# Antibody Fv variants against a putative pre-16S rRNA nuclease

Target, a putative pre-16S rRNA nuclease: MRIMGLDVGTKTIGVALSDPLGWTAQGLTTIRRRNLAADLAALKELVRRYGVEELVVGLPRNMNGSLGPQAEAVRAFARHLQAEVGLPVHFFDERLTTVAAGRVLLEADLSRRRRRQVIDQVAATYILQGYLDRLGQNGV

Starting Fv, numbered sequentially along each chain: VH: QVQLVQSGAEVKKPGSSVKVSCKASGYTFTGSPISWVRQAPGQGLEWIGGIYPGTLKPNYNAKFQGRVTITVDKSTTTAYMELSSLRSEDTAVYFCARFLDLDYDLSMGVWGQGTTVTVSS VL: DIQMTQSPSSLSASVGDRVTITCKASQSTPYPVAWYQQKPGKAPKFLIYANSNRASGVPDRFSGSGSGTDFTLTISSLQPEDFATYFCQQDSRNTITFGQGTKLEIK

The predicted pose of the binder on its target:
């Protein structure tokens, strides 16, 4: 089953894909956000092109486990996404990955524009890989 | 350079089990899934299953579900395929292969040399 | 599961000939096809991925094409080393499926 991972930001969406058997994640692209309808259309086309059957969206919880405004915006986007593509959409808690540490290291090594593009794809990859790893451990 | 080196030929009786090894080298073992494929004499290729060493998650062809176990030993970078309740129809060459991450799909880029398993009474 | 049917099962051709091998899926999927070459007594060799991309070191006389249910491997000018059996592969949700093979023999 091919699964798409998403890192939904305010300006960009990082996109990753799994292999068809759900073992490993790879970065696919970064979508520059324009408006809700355009963003959903771009994602729907990727879903169609690659035969995606499930989506996972990173949920940026506060370290105390609460939902901030960013997490609530991500949940709102995910509702529209599920309605548009008609596929299961799951959340993955970003506190359970090395995403934050990876972002800090990449920011130190790259220009501001290049950092955003690389960080978004890497973050999406870590979200999706973390989700795939949990499915393997749970035997599903 | 990437290499997969398999264990030697085996002769087995019906009803027994066989365990074939595949020693991997030249790449990060936990970073790529590894596959098992067989070929009966004069026949085509048949996928048995595979495993991702990073999570130890196996996937099996439904035809072999319940008779096959695929495992890895990370410390020796070795994959294993064990097939139980052997029948004469299991006589084949057994290959391991490494998947490559070229295009988001499962292509088998590097193959082991094959292990002949003969099942006869 | 998807069944992959190759055509022809075998063919004879001469050095310099153009050859086309077809692989047909039992149903349309978004998943692409890979192609492999196998010589007697040897492991398969990776040729083509994602329908049309040549693997590293594969000569440009090998080309792949197709979409939906119909996929082809073309050898534009056969060389003596090209006489082998060819397999297509397609992934599905739960399995990996090979075609039954096409044996290419020297005429």
């Amino acid at each position: 089953m091919r699964i798409m991972g998403l890192d939904v930001g305010t300006k960009t969406i990082g996109v990753a894909l799994s292999d068809p058997l759900g073992w490993t994640a790879q970065g696919l692209t970064t979508i520059r956000r324009r408006n809700l309808a355009a963003d959903l259309a771009a994602l729907k086309e990727l879903v169609r092109r690659y035969g995606v059957e499930e989506l996972v969206v990173g949920l940026p919880r506060n370290m105390n486990g609460s939902l901030g405004p960013q997490a609530e915006a991500v949940r709102a986007f995910a509702r529209h996404l599920q309605a548009e593509v008609g596929l299961p959409v799951h959340f993955f808690d970003e506190r359970l990955t090395t995403v934050a540490a990876g972002r800090v290291l990449l920011e130190a090594d790259l220009s501001r524009r290049r950092r955003r593009q690389v960080i978004d794809q890497v973050a999406a990859t870590y979200i999706l890989q973390g989700y795939l790893d949990r499915l393997g451990q749970n035997g599903v | 350079q990437v290499q997969l080196v398999q264990s030697g030929a085996e002769v087995k009786k019906p009803g027994s089990s066989v365990k074939v090894s595949c020693k991997a080298s030249g790449y990060t073992f936990t970073g790529s899934p590894i596959s098992w494929v067989r070929q009966a004499p004069g026949q085509g290729l048949e996928w048995i299953g595979g495993i991702y060493p990073g999570t130890l998650k196996p996937n099996y062809n439904a035809k072999f579900q319940g008779r096959v176990t695929i495992t890895v030993d990370k410390s020796t970078t070795t994959a294993y395929m064990e097939l139980s309740s052997l029948r004469s129809e299991d006589t084949a060459v057994y290959f391991c292969a490494r998947f490559l991450d070229l295009d988001y799909d499962l292509s088998m880029g590097v193959w082991g040399q094959g292990t002949t398993v003969t099942v006869s009474s | 599961d998807i069944q992959m049917t190759q055509s022809p099962s075998s063919l004879s051709a001469s050095v310099g000939d153009r050859v086309t091998i077809t692989c047909k899926a039992s149903q349309s999927t978004p998943y692409p096809v890979a192609w492999y070459q196998q010589k007697p007594g040897k492991a398969p060799k990776f040729l083509i991925y994602a329908n049309s991309n040549r693997a590293s070191g594969v000569p440009d006389r090998f080309s792949g094409s197709g979409s939906g249910t119909d996929f082809t491997l073309t050898i534009s000018s056969l060389q003596p080393e090209d006489f082998a059996t060819y397999f297509c592969q397609q992934d599905s949700r739960n399995t990996i499926t090979f075609g039954q093979g096409t044996k290419l023999e020297i005429k």

All structures and binding effects described here are predicted by computation, and none has been measured experimentally.

## 1. Heavy-chain G50→V

The first candidate carries heavy-chain G50→V, at a CDR-H2 glycine that only grazes target W23. The substitution is predicted to diminish binding sharply, and the starting design remains the parent. No reliable bound structure emerges, possibly because a branched side chain has no room this close to the tryptophan.

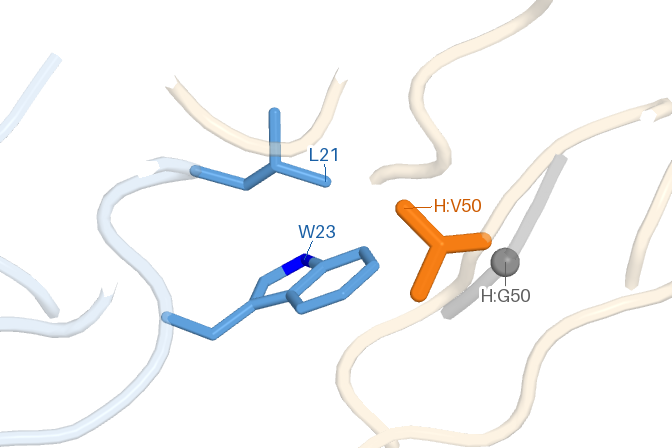
Heavy-chain G50→V is overlaid on the parent's pose near target L21 and W23, with the old residue gray, the new one orange and the target blue. Dashes in these pictures mark polar contacts in a single prediction; only those that persist from model to model count as bonds in the text.

## 2. Heavy-chain Y52→N/Y104→G

Heavy-chain Y52→N/Y104→G replaces two tyrosines. Y52 in CDR-H2 rests against target W23 and T24. Y104 in CDR-H3 covers target L17, Q26 and L28, hydrogen-bonds to the G27 backbone, and bonds through its own backbone to R2.

The pair is expected to reduce affinity greatly and is dropped. The binding geometry becomes uncertain. Lost aromatic packing is a likely cause, although the two effects cannot be separated.

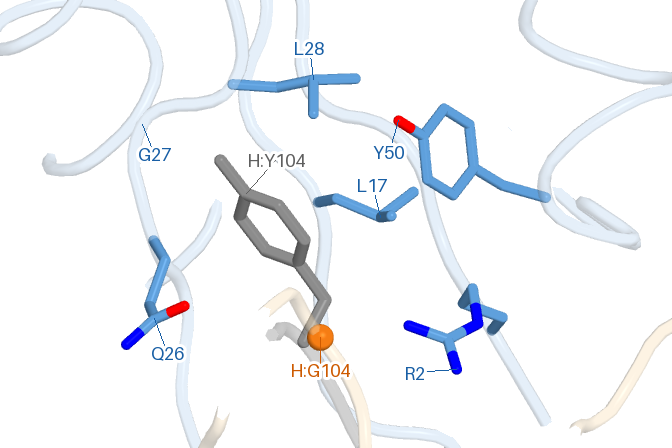
Heavy-chain Y104→G is shown with target R2, L17, Q26, G27, L28 and Y50.

## 3. Heavy-chain D105→L/light-chain D91→G

Heavy-chain D105→L/light-chain D91→G removes two acidic side chains. The first, in CDR-H3, forms a salt bridge with target R2, and the second, in CDR-L3, touches target P20. This candidate is predicted to be very harmful, so the parent stands. No dependable complex is available to show whether the leucine, the more flexible glycine or both are responsible.

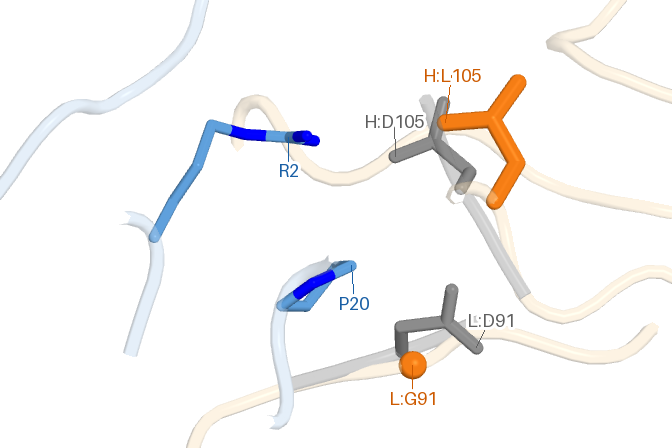
Heavy-chain D105→L/light-chain D91→G is overlaid on the parent's pose beside target R2 and P20.

## 4. Heavy-chain Y52→D/Y104→H

Heavy-chain Y52→D/Y104→H again changes the tyrosines that meet target W23 and T24 and the strand residues L17, Q26 and L28. Binding is predicted to diminish steeply, and neither substitution is kept. The Fv cannot be placed with confidence. Aspartate may be costly to bury beside tryptophan, and the smaller, more polar histidine ring may cover the leucines poorly.

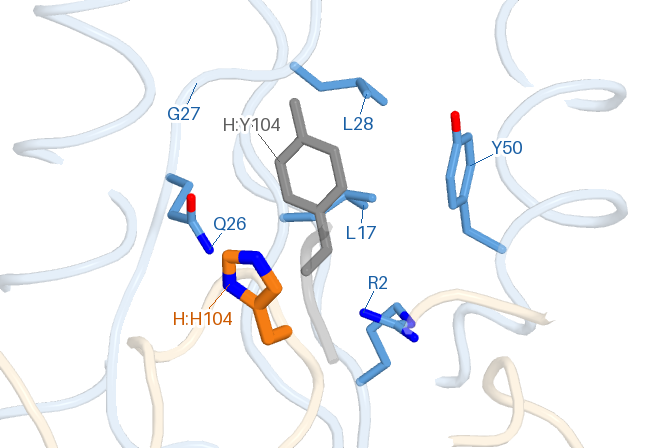
Heavy-chain Y104→H is superimposed on the parent's pose among target R2, L17, Q26, G27, L28 and Y50.

## 5. Heavy-chain K57→F/light-chain Y31→Q

This candidate combines heavy-chain K57→F/light-chain Y31→Q. The CDR-H2 lysine touches target W23 and G136, and its backbone hydrogen-bonds to W23. The CDR-L1 tyrosine lies against target R2 and P20.

The combination is predicted to be harmless but offers no gain, and the parent is retained. Heavy-chain F57 preserves the lysine's contacts, while light-chain Q31 trades packing for a hydrogen bond to the target G51 backbone. Heavy-chain N59 makes a similar trade at target L21, and heavy-chain D101 gains a bond to target Q26. These shifts may roughly cancel.

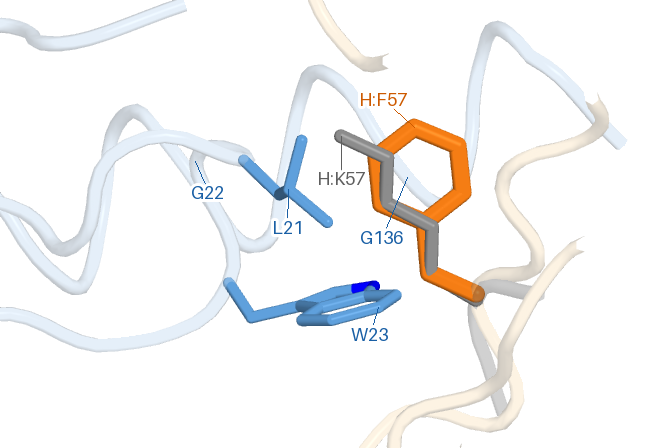
Heavy-chain K57→F appears with target L21, G22, W23 and G136.

## 6. Heavy-chain N59→Y

Heavy-chain N59→Y enlarges a CDR-H2 residue that sits against target L21 and W23. On its own, it is expected to reduce affinity severely and is discarded. No convincing complex results, suggesting that the space beside this target loop is too tight for tyrosine.

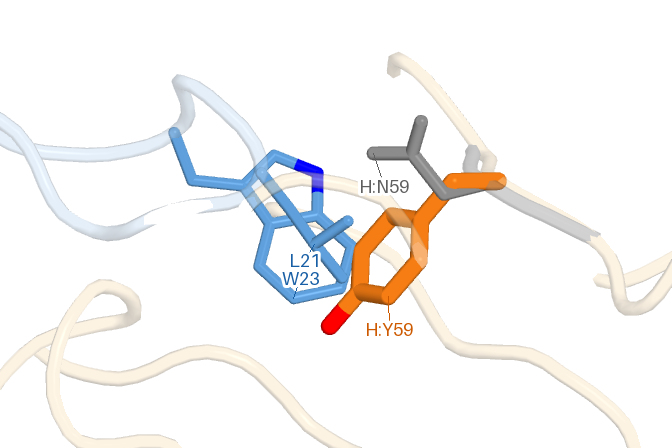
Heavy-chain N59→Y is overlaid on the parent's pose next to target L21 and W23.

## 7. Heavy-chain L106→F/light-chain S92→T/T95→S

Heavy-chain L106→F alters a CDR-H3 leucine that contacts target D19, P20, L21 and W23. It comes with light-chain S92→T/T95→S in CDR-L3, where both residues skim target L21 and the serine also brushes P20.

The set is predicted to be harmful and is not carried forward. Its contacts are unresolved. A rigid phenyl ring may fit the target loop less well than leucine, but the light-chain substitutions could also contribute.

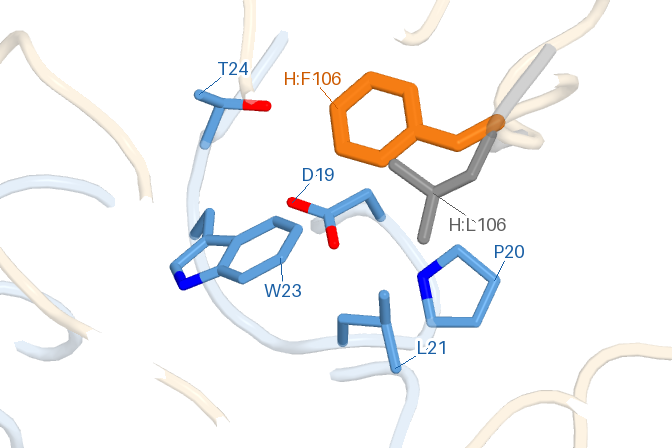
Heavy-chain L106→F is drawn with target D19, P20, L21, W23 and T24.

## 8. Heavy-chain I51→W/Y52→I

Heavy-chain I51→W/Y52→I changes adjacent CDR-H2 residues, the first in marginal contact with target W23 and the second set against W23 and T24. The candidate is predicted to diminish binding greatly, leaving the parent in place. It yields no trustworthy pose. The bulky tryptophan could distort CDR-H2, and isoleucine may be a poor replacement for a flat ring.

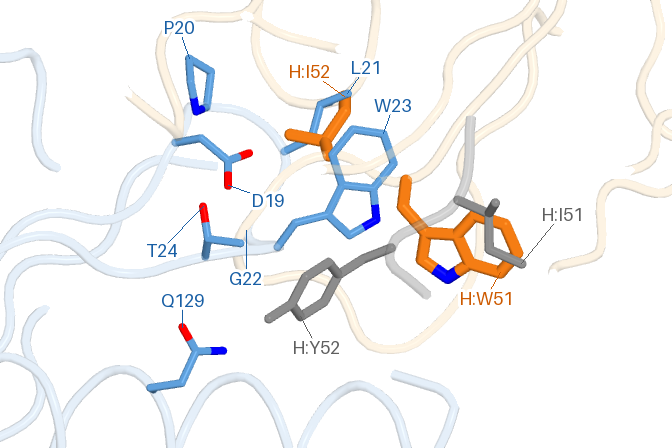
Heavy-chain I51→W/Y52→I is superimposed on the parent's pose with target D19 through T24 and Q129.

## 9. Light-chain R93→M

Light-chain R93→M replaces a CDR-L3 arginine that lies against target E53, forms a salt bridge with it, and shares a backbone-to-backbone hydrogen bond with target M1. The substitution is expected to enhance affinity, and this candidate becomes the parent.

The methionine makes no persistent target contact, but neighboring light-chain N94 now touches target M1 and hydrogen-bonds to its backbone. The benefit may come from the loop settling differently, since a salt bridge exposed to water often contributes little.

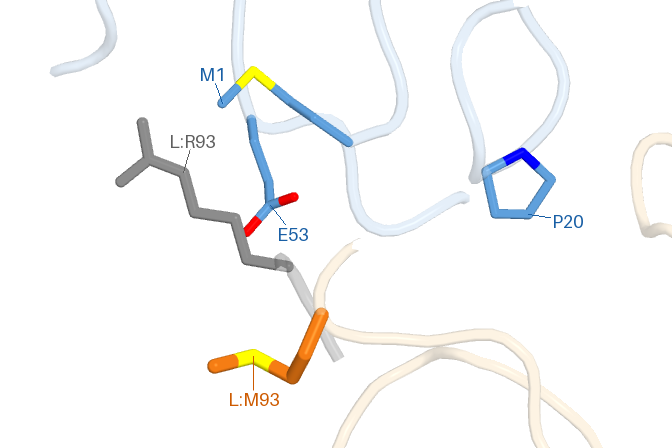
Light-chain R93→M is shown with target M1, P20 and E53.

## 10. Heavy-chain Y52→F/F99→I

Heavy-chain Y52→F/F99→I changes two residues, in CDR-H2 and CDR-H3, that contact target W23, with the tyrosine also reaching T24. Predicted affinity is essentially unchanged, and the parent is kept. Both replacements maintain those contacts, and light-chain M93 now touches target E53. In this pairing, the hydroxyl at heavy-chain 52 and the ring at 99 appear dispensable.

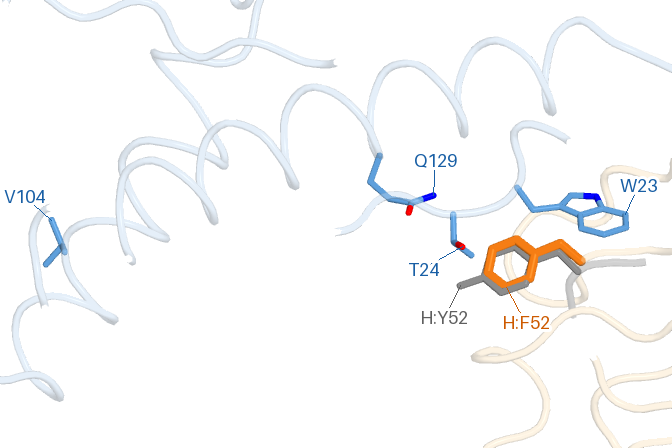
Heavy-chain Y52→F appears with the target's W23, T24, V104 and Q129.

## 11. Heavy-chain Y104→F

Heavy-chain Y104→F removes the hydroxyl from the tyrosine that covers target L17, Q26 and L28 and bonds to the G27 backbone. The substitution is predicted to be neutral, so the parent stays.

Phenylalanine loses the bond to target G27 but lies against all four residues and retains the backbone bond to R2. Light-chain M93 gains contact with target E53, while light-chain N94 loses its packing against M1. The ring apparently matters more than the hydroxyl.

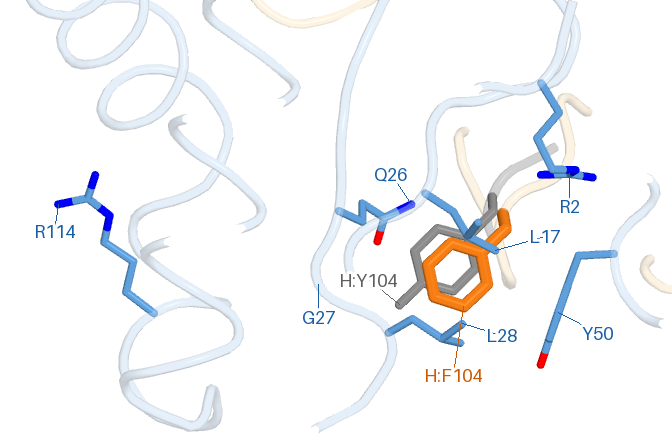
Heavy-chain Y104→F is drawn with target residues including R2, L17, Q26, G27 and L28.

## 12. Heavy-chain F99→L/light-chain M93→S

Heavy-chain F99→L/light-chain M93→S replaces a phenylalanine touching target W23 and a methionine with no stable partner. Together they are predicted to boost binding, and both pass into the new parent.

Leucine still meets target W23, and serine hydrogen-bonds to target E53. The backbone of heavy-chain D101 gains a bond to target Q26, and that of light-chain N94 bonds to the target P20 backbone, although heavy-chain L106 loses contact with P20. Smaller side chains may let both CDR3 loops seat more favorably, but neither substitution can be credited alone.

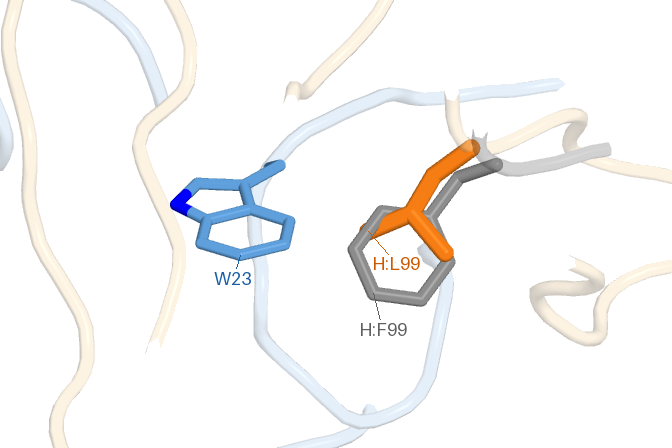
Heavy-chain F99→L is shown beside target W23.

## 13. Heavy-chain Y52→H/light-chain N94→V

In heavy-chain Y52→H/light-chain N94→V, the outgoing tyrosine contacts target W23 and T24. The CDR-L3 asparagine touches target M1 and hydrogen-bonds to the backbones of M1 and P20. This candidate is expected to reduce affinity and is set aside.

Histidine reaches only target W23, and valine merely brushes L21. Heavy-chain T55 and N59 lose packing against target D133 and L21, respectively, and heavy-chain D101 loses its backbone bond to Q26. Heavy-chain L106 regains target P20 and light-chain S93 bonds to the M1 backbone, but these gains seem insufficient to offset losses in both chains.

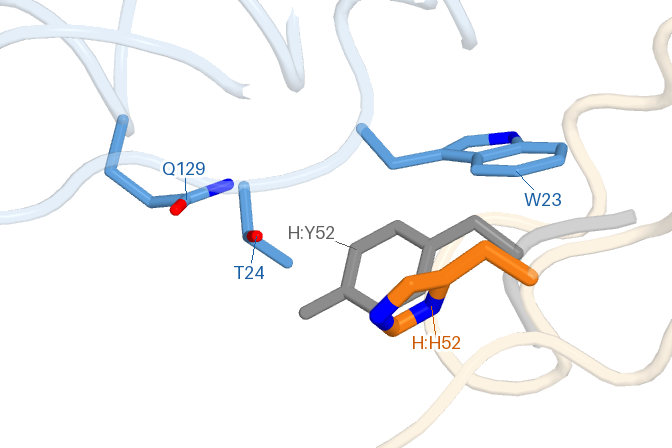
Heavy-chain Y52→H appears with target W23, T24 and Q129.

## 14. Heavy-chain D101→R/Y104→W

Heavy-chain D101→R/Y104→W reverses a charge and enlarges a ring in CDR-H3. The aspartate hydrogen-bonds to target T24 and Q26 near the similarly charged D19, and the tyrosine covers target L17 and Q26 through L28. Little change in binding is predicted, and the parent is retained.

Arginine contacts target D19, T24 and Q26 and hydrogen-bonds to T24 and the L17 backbone. Tryptophan keeps the bonds to target R2 and G27 and extends to target Y50. These contacts do not explain the lack of a gain.

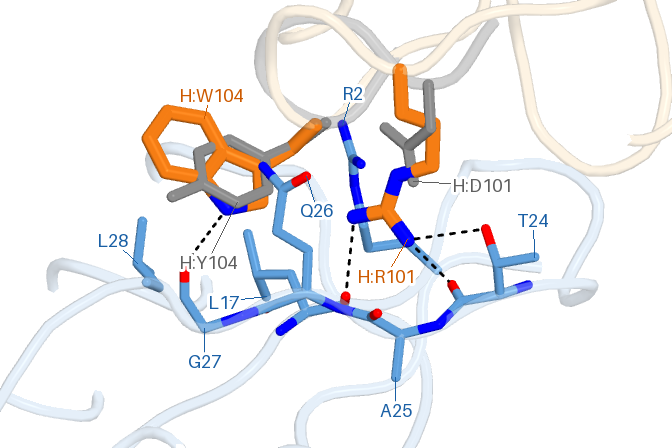
Heavy-chain D101→R/Y104→W is drawn with target R2, L17 and T24 through L28.

## 15. Heavy-chain T55→N/K57→F

Heavy-chain T55→N/K57→F alters CDR-H2, where threonine touches D133 on a target helix and lysine meets target W23 and G136. The pair is predicted to be helpful and is adopted as the parent.

Asparagine adds a hydrogen bond to target D133. Phenylalanine keeps the G136 contact and the backbone bond to W23 but no longer rests against the tryptophan. The new bond is a plausible source of the gain, though no candidate tests it alone.

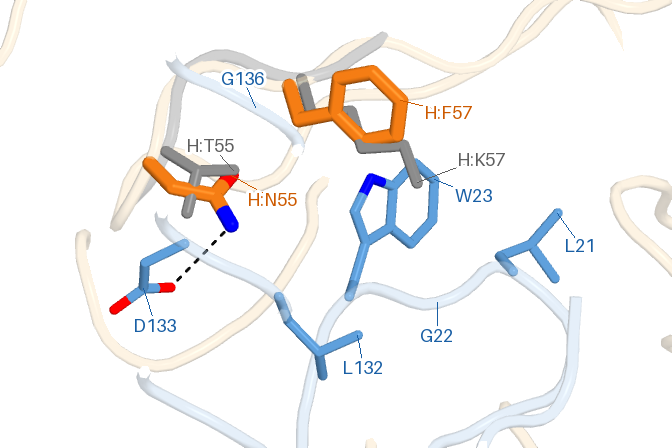
Heavy-chain T55→N/K57→F is shown with target L21, G22, W23, L132, D133 and G136.

## 16. Heavy-chain F57→K/Y104→F/D105→M

Heavy-chain F57→K/Y104→F/D105→M changes the phenylalanine beside target G136, the tyrosine bonded to target G27 and the aspartate paired with target R2. The combination is expected to enhance affinity, and all three substitutions are kept.

The restored lysine regains packing against target W23, while heavy-chain F104 covers the target strands without the G27 bond. Methionine gives up the salt bridge and finds no lasting contact. Renewed packing or a lower cost of shedding water from CDR-H3 may explain the gain, but the contributions are not isolated. The salt bridge appears dispensable, which makes light-chain D91→G a stronger suspect in candidate 3.

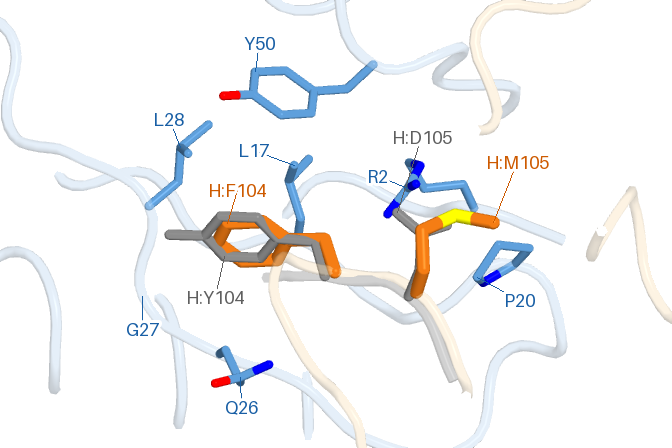
Heavy-chain Y104→F/D105→M appears with target R2, L17, P20, Q26, G27, L28 and Y50.

## Design preferences of the target

Candidate 16 ranks highest and is predicted to bind far better than the starting Fv. It carries heavy-chain T55→N/F99→L/Y104→F/D105→M and light-chain R93→S.

Final sequence: VH: QVQLVQSGAEVKKPGSSVKVSCKASGYTFTGSPISWVRQAPGQGLEWIGGIYPGNLKPNYNAKFQGRVTITVDKSTTTAYMELSSLRSEDTAVYFCARLLDLDFMLSMGVWGQGTTVTVSS VL: DIQMTQSPSSLSASVGDRVTITCKASQSTPYPVAWYQQKPGKAPKFLIYANSNRASGVPDRFSGSGSGTDFTLTISSLQPEDFATYFCQQDSSNTITFGQGTKLEIK

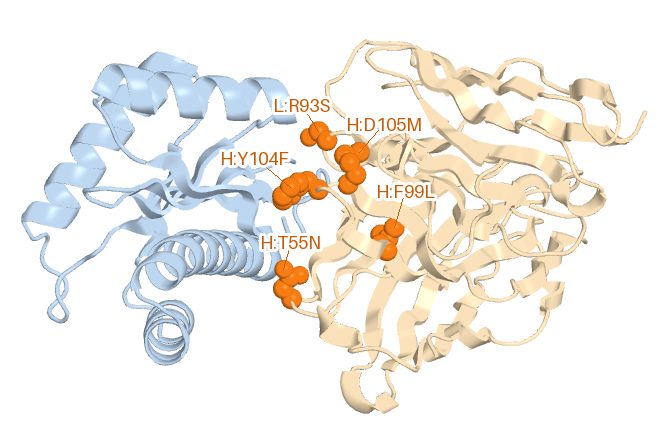
The final complex is shown with the target pale blue, the Fv pale orange and the side chains that differ from the start as orange spheres.

The predictions favor a close fit around the target loop from D19 to T24. Heavy-chain P33, Y52, K57, N59, L99 and L106 surround target W23, heavy-chain W47 and light-chain I96 meet L21, and light-chain Y31 and D91 meet P20. Within the heavy chain, tyrosine or phenylalanine suits position 52, and an aliphatic side chain suffices at 99. Position 104 covers the target strands at L17, Q26 and L28 and accepts tyrosine, phenylalanine or tryptophan.

Around this core, the favored designs use compact polar residues: heavy-chain N55 at target D133, heavy-chain D101 at T24 and Q26, and light-chain S93 and N94 at E53 and M1. Neither starting salt bridge appears necessary.

The clearest predicted liability is added bulk at heavy-chain G50 or N59. Evidence from combined substitutions also argues, less directly, against smaller or more polar residues at heavy-chain 52 and 104, aromatic residues at heavy-chain 51 and 106, glycine at light-chain 91 and valine at light-chain 94.